Interviewer: What chemical problem does this site pose?

Designer: The target, a PUA domain protein from Halobacteria, presents a nonpolar patch bordered by charged residues, mostly aspartates. A binder has to cover the greasy part while giving the charges suitable neighbours. All the structures and binding changes here come from computation, with nothing measured.

Interviewer: The target sequence is: MQVKSRHHLRTDEIDTLTAEIEHTTGVALDADAYELVELDGVSYNVVLADDNLDIVRFDDEPFLTVQGANRYNPTRSVVTVDAGAISFVSNGADVMRPGIVDAETAIDAGDFVLIVEETHNKVLAIGRALVDGDELIGDSGKVVESIHHVGDDLYSFSV

The starting minibinder is: RKENYFFWINKRKMTKEEIIKKLEKDLEEAEEKIIKALKEGKDVKLVIYSDEDEVWLILRIFD

The predicted pose of the binder on its target:
Amino acid sequence: MQVKSRHHLRTDEIDTLTAEIEHTTGVALDADAYELVELDGVSYNVVLADDNLDIVRFDDEPFLTVQGANRYNPTRSVVTVDAGAISFVSNGADVMRPGIVDAETAIDAGDFVLIVEETHNKVLAIGRALVDGDELIGDSGKVVESIHHVGDDLYSFSV
Amino acid sequence: RKENYFFWINKRKMTKEEIIKKLEKDLEEAEEKIIKALKEGKDVKLVIYSDEDEVWLILRIFD
């Protein structure tokens, strides 16, 4: 993927962005400057927060990157996975119900979620819930689709 | 008490021959664990999930 364009966000755009991130993750973003970077070859854009790759936009819907999530330690939208699944989630695997050890019941189907490992509470991936939060734990079925993970092209991106 | 064993095949990065060989290996390993667990008087559940992109085997063993 290659940089197509980049520009700094205006104050009104920053206010909208930070409000949405706080609403979904509980994180109060605290950077001084935010820069939108549009990319060729992928379906997403990124927003650099004081040069940190902390924010991604999928179809204009913003969320934290894995790096941003590990920097800010969000308290909302968390799905915690079994230690046995760490290597697979870190390689982009989707999450099955038996792999989930804890999940917030307030999650709605279609929400972005943070996929966190149970041992050290590190964020391994960003996913999309396929069911409501109270249906995430169980014996079978795919319930979180992996969207972005440690070591993928987005994670490795630098300008 | 339970023990979970996860086996994952990422079809997007593999040829059909590689997928089949890995699945054969994963099934053999799961079989060994299942037989051991049953000999120890434990209960087992094996869940298989497959779609166009991936295969999962998830083996759960209960005391």

The binder has 63 residues, so higher numbers belong to the target. Each step edits the incumbent, the best design so far. What about F6S? The binder's F6, on its first strand, lies against target D82, G84, F88 and G99.

Designer: That is expected to hurt badly, with no credible bound arrangement. Glycines leave the target's backbone exposed for a ring to rest on, and serine is probably too small to cover it.

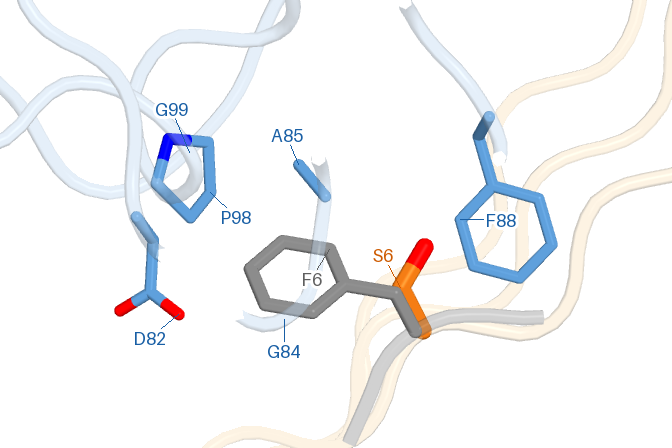
F6S laid on the earlier pose near D82, G84, F88 and G99, with the old side chain gray, the new one orange and target residues blue. Dashes in these pictures mark polar contacts in a single prediction; the description keeps to bonds found in a majority of the models.

Interviewer: And F6L+Y49D+D51N? On the second strand, Y49 rests against target M96 and K142, and D51 forms a salt bridge with K142.

Designer: It is expected to hurt greatly, and the binder's placement becomes uncertain. Two rings and a charge pair go together, so the blame cannot be divided.

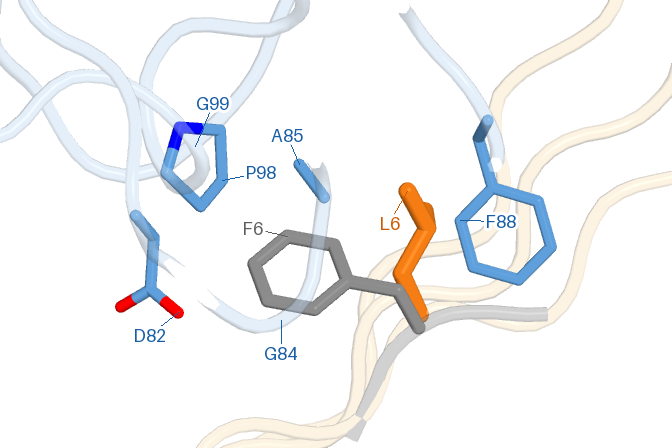
F6L laid on the earlier pose near target D82, G84, F88 and G99.

Interviewer: How about Y5F+F6Y+W56M? Y5 has no lasting target contact, F6 covers the glycine patch, and W56, on the third strand, touches target F88, A93 and M96.

Designer: This is expected to help, and it becomes the incumbent. Y6 hydrogen-bonds to target D82 while contacting G84, A85 and F88. M56 touches only M96, F5 stays off the interface, and binder N4 gains a hydrogen bond to the backbone of P98. A ring with a hydroxyl plausibly suits a nonpolar patch beside an aspartate, though no replacement is isolated.

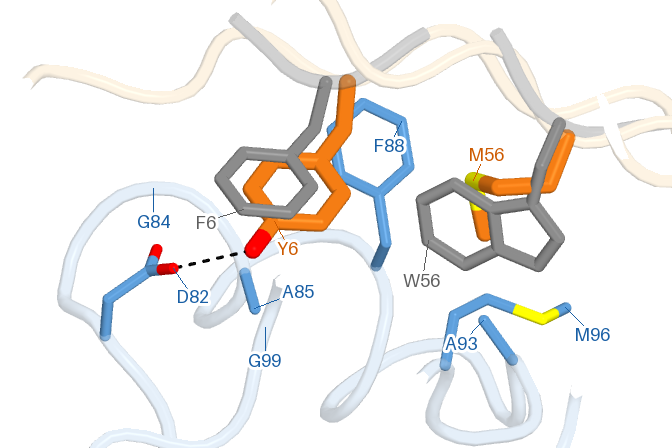
F6Y and W56M with target D82, G84, A85, F88 and M96.

Interviewer: Take N4G+Y6E+E54G. N4 and Y6 both hydrogen-bond to target D82, while E54 sits against D94 and pairs with K142.

Designer: The set is expected to hurt severely, and no reliable complex emerges. Glutamate would put negative charge beside D82, and the glycines remove side-chain contacts and may loosen the strands.

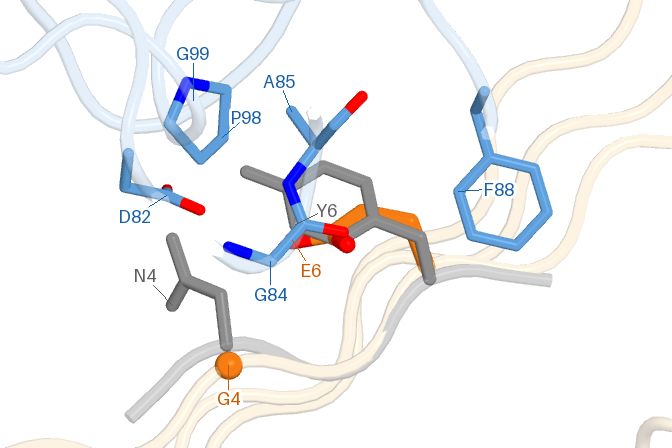
Y6E and N4G laid on the earlier pose near target D82, F88 and P98.

Interviewer: What of K25E+K45L+R60T? K25 is on the helix, without steady target contact. K45 and R60 both form salt bridges with target D139, and R60 also touches P98.

Designer: They are expected to hurt. L45 lies against D139, T60 only grazes P98, and E25 stays clear. Although Y49 gains a hydrogen bond to K142, D139 loses both positive partners, which may explain the decline.

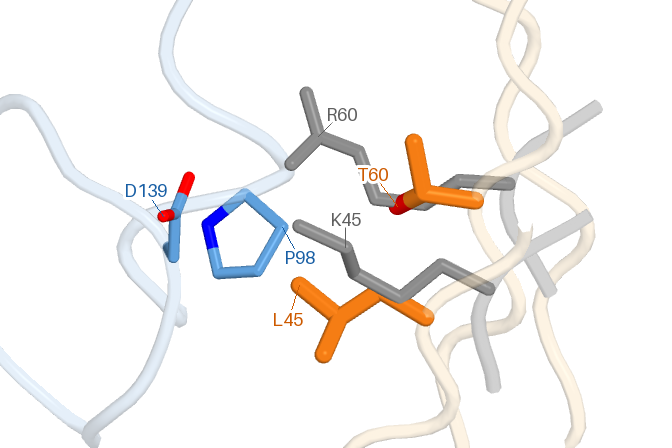
R60T and K45L with target P98 and D139.

Interviewer: Consider D53K, at a loop position with no persistent target contact.

Designer: It is expected to help, and it is carried forward. K53 lies against target D94, forms a salt bridge with it and hydrogen-bonds to the backbone of G92. Binder E54 loses its pairing with K142 but bonds to the backbone of D94, and D51 now sits near D94 too. Turning an acid into a base probably relieves this crowding of negative charge.

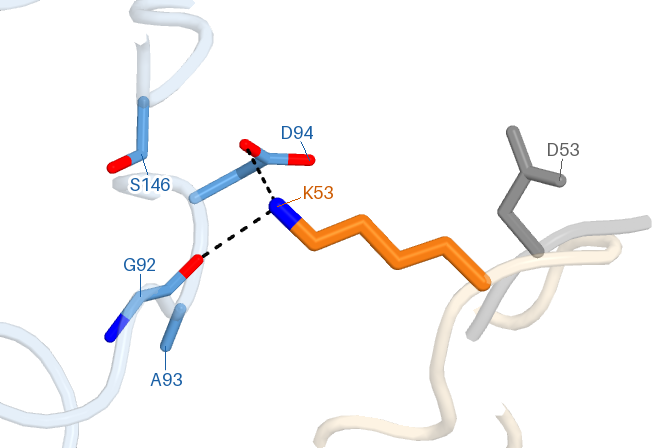
D53K with target G92, A93 and D94.

Interviewer: What happens with E54L+M56K+R60V? The old residues contact target D94, M96, and P98 with D139, respectively.

Designer: The binder finds no dependable position, and the change is expected to hurt heavily. It removes polar contacts on either side and would put a charge against nonpolar M96, any of which could matter.

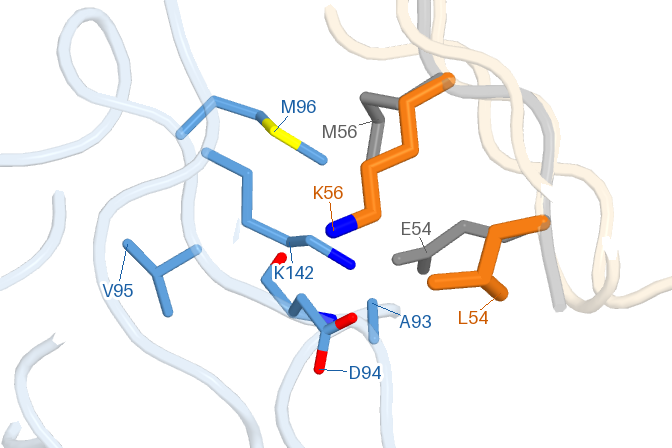
E54L and M56K laid on the earlier pose near target D94, M96 and K142.

Interviewer: And Y6N+V47I+K53V? Y6 covers the patch by target D82, V47 touches S140, and K53 pairs with D94.

Designer: This is expected to hurt a great deal, with no trustworthy fit. Losing the ring and the lysine seems likelier to matter than adding one carbon at position 47.

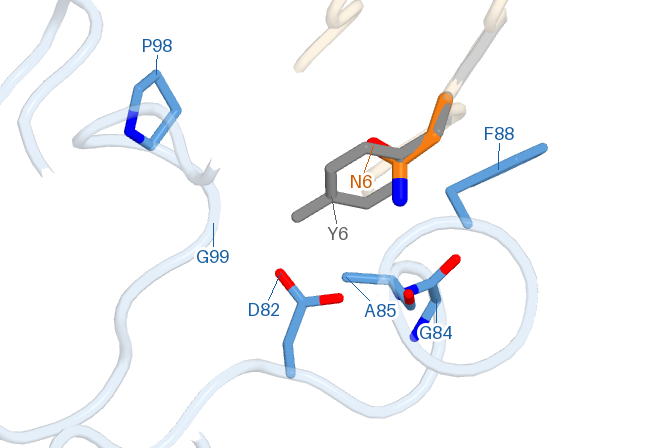
Y6N laid on the earlier pose near target D82, G84 and F88.

Interviewer: How does Y49A+E54N+R60G fare? Y49 touches target M96 and K142, E54 bonds to D94's backbone, and R60 reaches P98 and D139.

Designer: It is expected to hurt sharply, and the docking is unresolved. Alanine and glycine presumably leave gaps where long side chains meet the target.

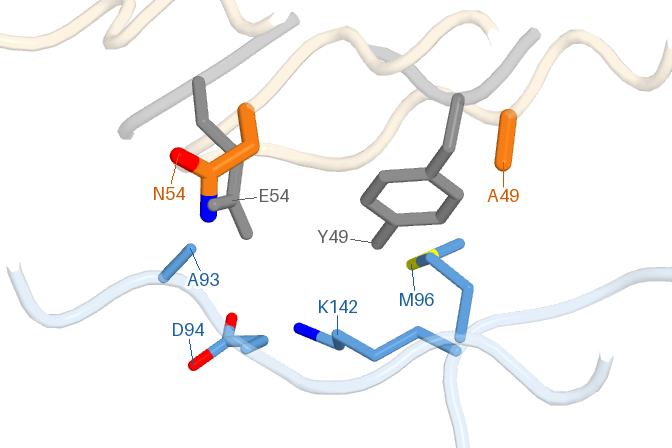
E54N and Y49A with target D94, M96 and K142.

Interviewer: What about Y6L+E54N+R60M, at the contacts with target D82, D94 and D139?

Designer: That is expected to hurt badly, leaving no convincing complex. Leucine and methionine keep some greasy bulk, but cannot supply tyrosine's hydrogen bond or arginine's charge, which may be the trouble.

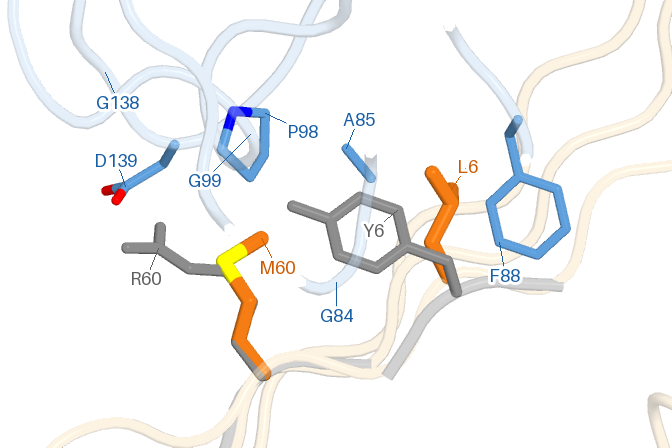
Y6L and R60M laid on the earlier pose near target F88, P98 and D139.

Interviewer: Take N4F+Y49T+R60F. N4 bonds to target D82 and the backbone of P98, Y49 touches M96 and K142, and R60 meets P98 and D139.

Designer: These are expected to hurt. F4 settles on D82, G84 and G99, while Y6 loses D82 and G84 and bonds to D94's backbone instead. T49 keeps only M96, and F60 only P98. E54 regains K142, but the new ring at position 4 seems to displace Y6, and the polar links to D82 are gone.

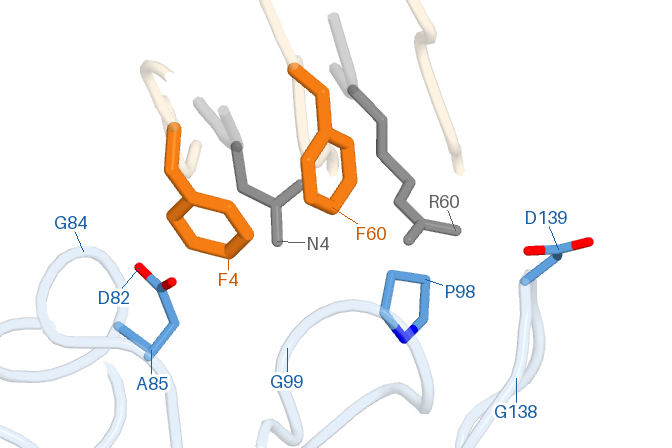
N4F and R60F with target D82, G84, P98 and D139.

Interviewer: And K53M+M56A+I58L? K53 pairs with target D94, M56 touches M96, and I58 contacts M96 and P98.

Designer: The combination is expected to hurt greatly, and no clear binding mode appears. Likely causes are the lost salt bridge and thinner cover over M96. Leucine also tends to favor strands less than isoleucine does.

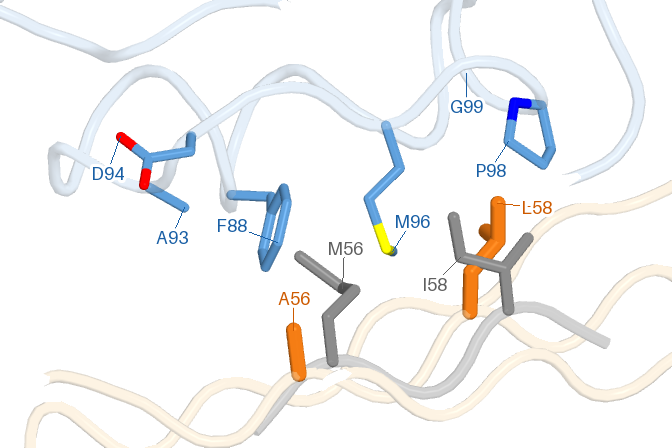
I58L and M56A with target A93, M96 and P98.

Interviewer: What does K25E do alone, at that helix position off the interface?

Designer: It is expected to make no real difference, so the incumbent stays. E25 makes no steady contact either. This suggests that the earlier loss with K25E+K45L+R60T comes from the replacements facing D139.

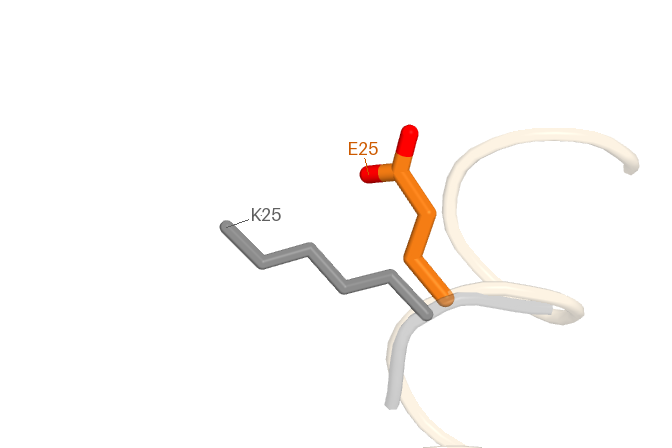
K25E, with no target residue close enough to draw.

Interviewer: Consider Y6F+Y49F+E54L. Y6 bonds to target D82, Y49 touches M96 and K142, and E54 bonds to D94's backbone.

Designer: It is expected to hurt severely, with the binder's position left in doubt. Both rings remain, and the starting design accommodates F6, so E54L or the combined loss of polar groups may be responsible.

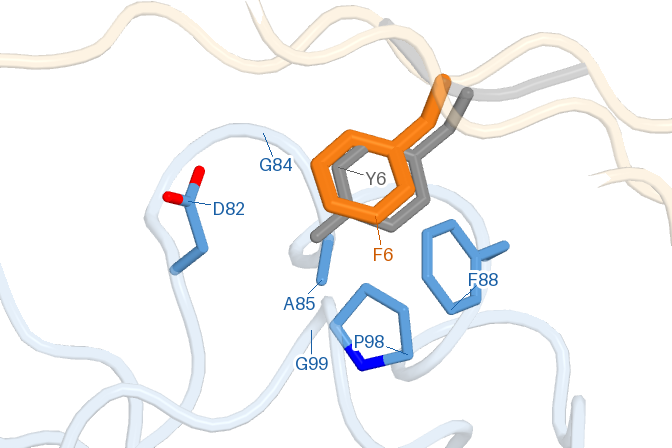
Y6F with target D82, G84 and F88.

Interviewer: How about N4I+Y6V+K53S? N4 and Y6 bond to target D82, and K53 to G92 and D94.

Designer: This is expected to hurt heavily and yields no reliable placement. Neither isoleucine nor valine can hydrogen-bond to D82 through its side chain, and serine probably cannot stand in for lysine at D94.

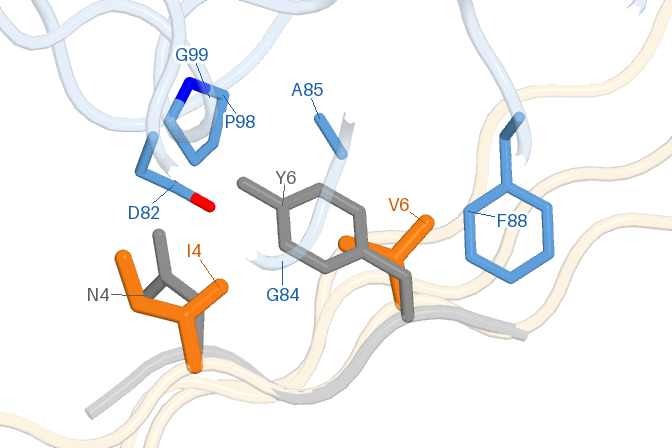
Y6V and N4I laid on the earlier pose near target D82, F88 and P98.

Interviewer: And M56F, where methionine rests on target M96?

Designer: Binding is expected to stay about the same, and M56 is kept. F56 touches A93 as well as M96, and E54 regains K142, while Y6 loses A85. The position appears to accept more than one large nonpolar side chain.

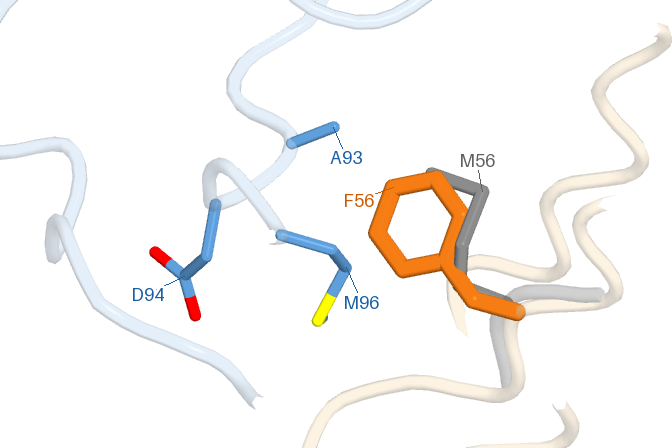
M56F with target A93, D94 and M96.

Interviewer: What of K45L+K53R+R60Y? K45 and R60 pair with target D139, and K53 with D94.

Designer: They are expected to hurt a great deal, and no credible complex forms. D139 again loses both partners. Arginine preserves the charge at position 53, but its different shape may add to the cost.

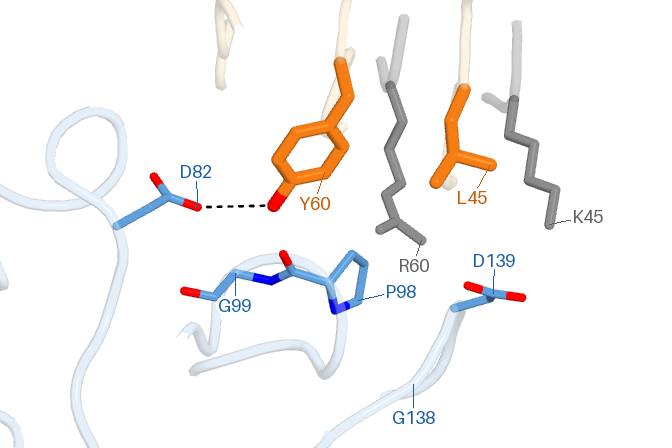
R60Y and K45L with target P98 and D139.

Interviewer: Take Y6E+Y49Q+D51R. Y6 covers the patch by target D82, Y49 touches M96 and K142, and D51 pairs with K142 near D94.

Designer: That is expected to hurt sharply, with no settled pose. Two rings disappear, and the new charges could face like charges at D82 and K142.

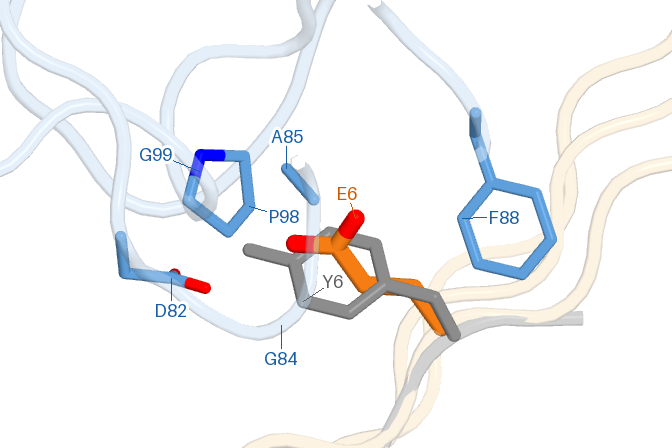
Y6E laid on the earlier pose near target D82, G84 and F88.

Interviewer: And N10D+A37K+K45Q? N10 grazes target N91, A37 on the helix has no lasting contact, and K45 pairs with D139.

Designer: This is expected to help, and it becomes the incumbent. D10 still only brushes N91, K37 stays clear, and Q45 scarcely reaches D139. The contacts do not explain the gain, but the salt bridge from position 45 seems dispensable while R60 remains.

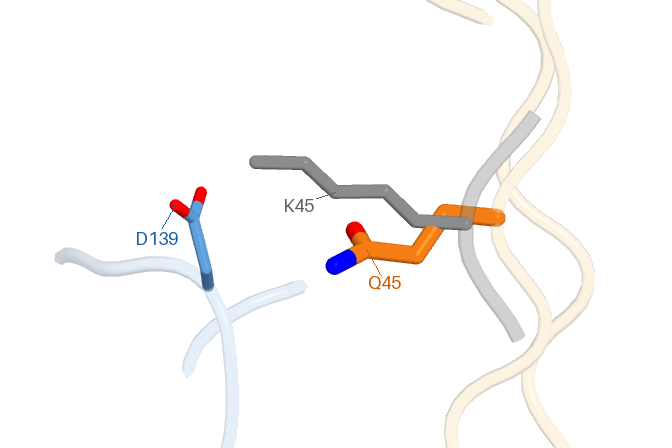
K45Q with target D139.

Interviewer: Which design comes out best overall?

Designer: The one carrying Y5F+F6Y+N10D+A37K+K45Q+D53K+W56M. It is predicted to bind far better than the start, with a confidently modelled interface.

Its sequence is: RKENFYFWIDKRKMTKEEIIKKLEKDLEEAEEKIIKKLKEGKDVQLVIYSDEKEVMLILRIFD

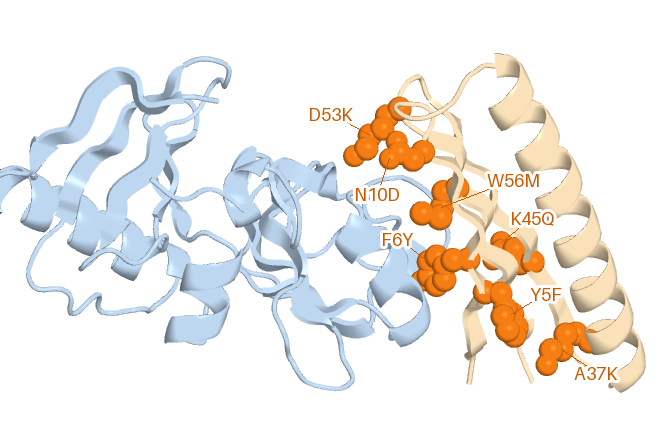
The final complex, with the target pale blue, the binder pale orange and side chains that differ from the start as orange spheres.

Interviewer: What does this target want from a binder?

Designer: The predictions favor a nonpolar strand face with polar partners around it. Binder position 6 needs a ring over target G84 and F88, and the best design uses tyrosine, which joins N4 in bonding to D82. W8 covers F88 and N91 through A93, though it is never varied. Y49, a large nonpolar residue at 56, and I58 surround M96.

At the rim, the predictions favor lysine at 53 for target D94, the clearest single gain. They also favor keeping R60 for D139 and D51 and E54 for K142, although that evidence comes from grouped replacements. Avoid small or acidic side chains at 6, a competing ring at 4, and leaving D139 without a positive partner.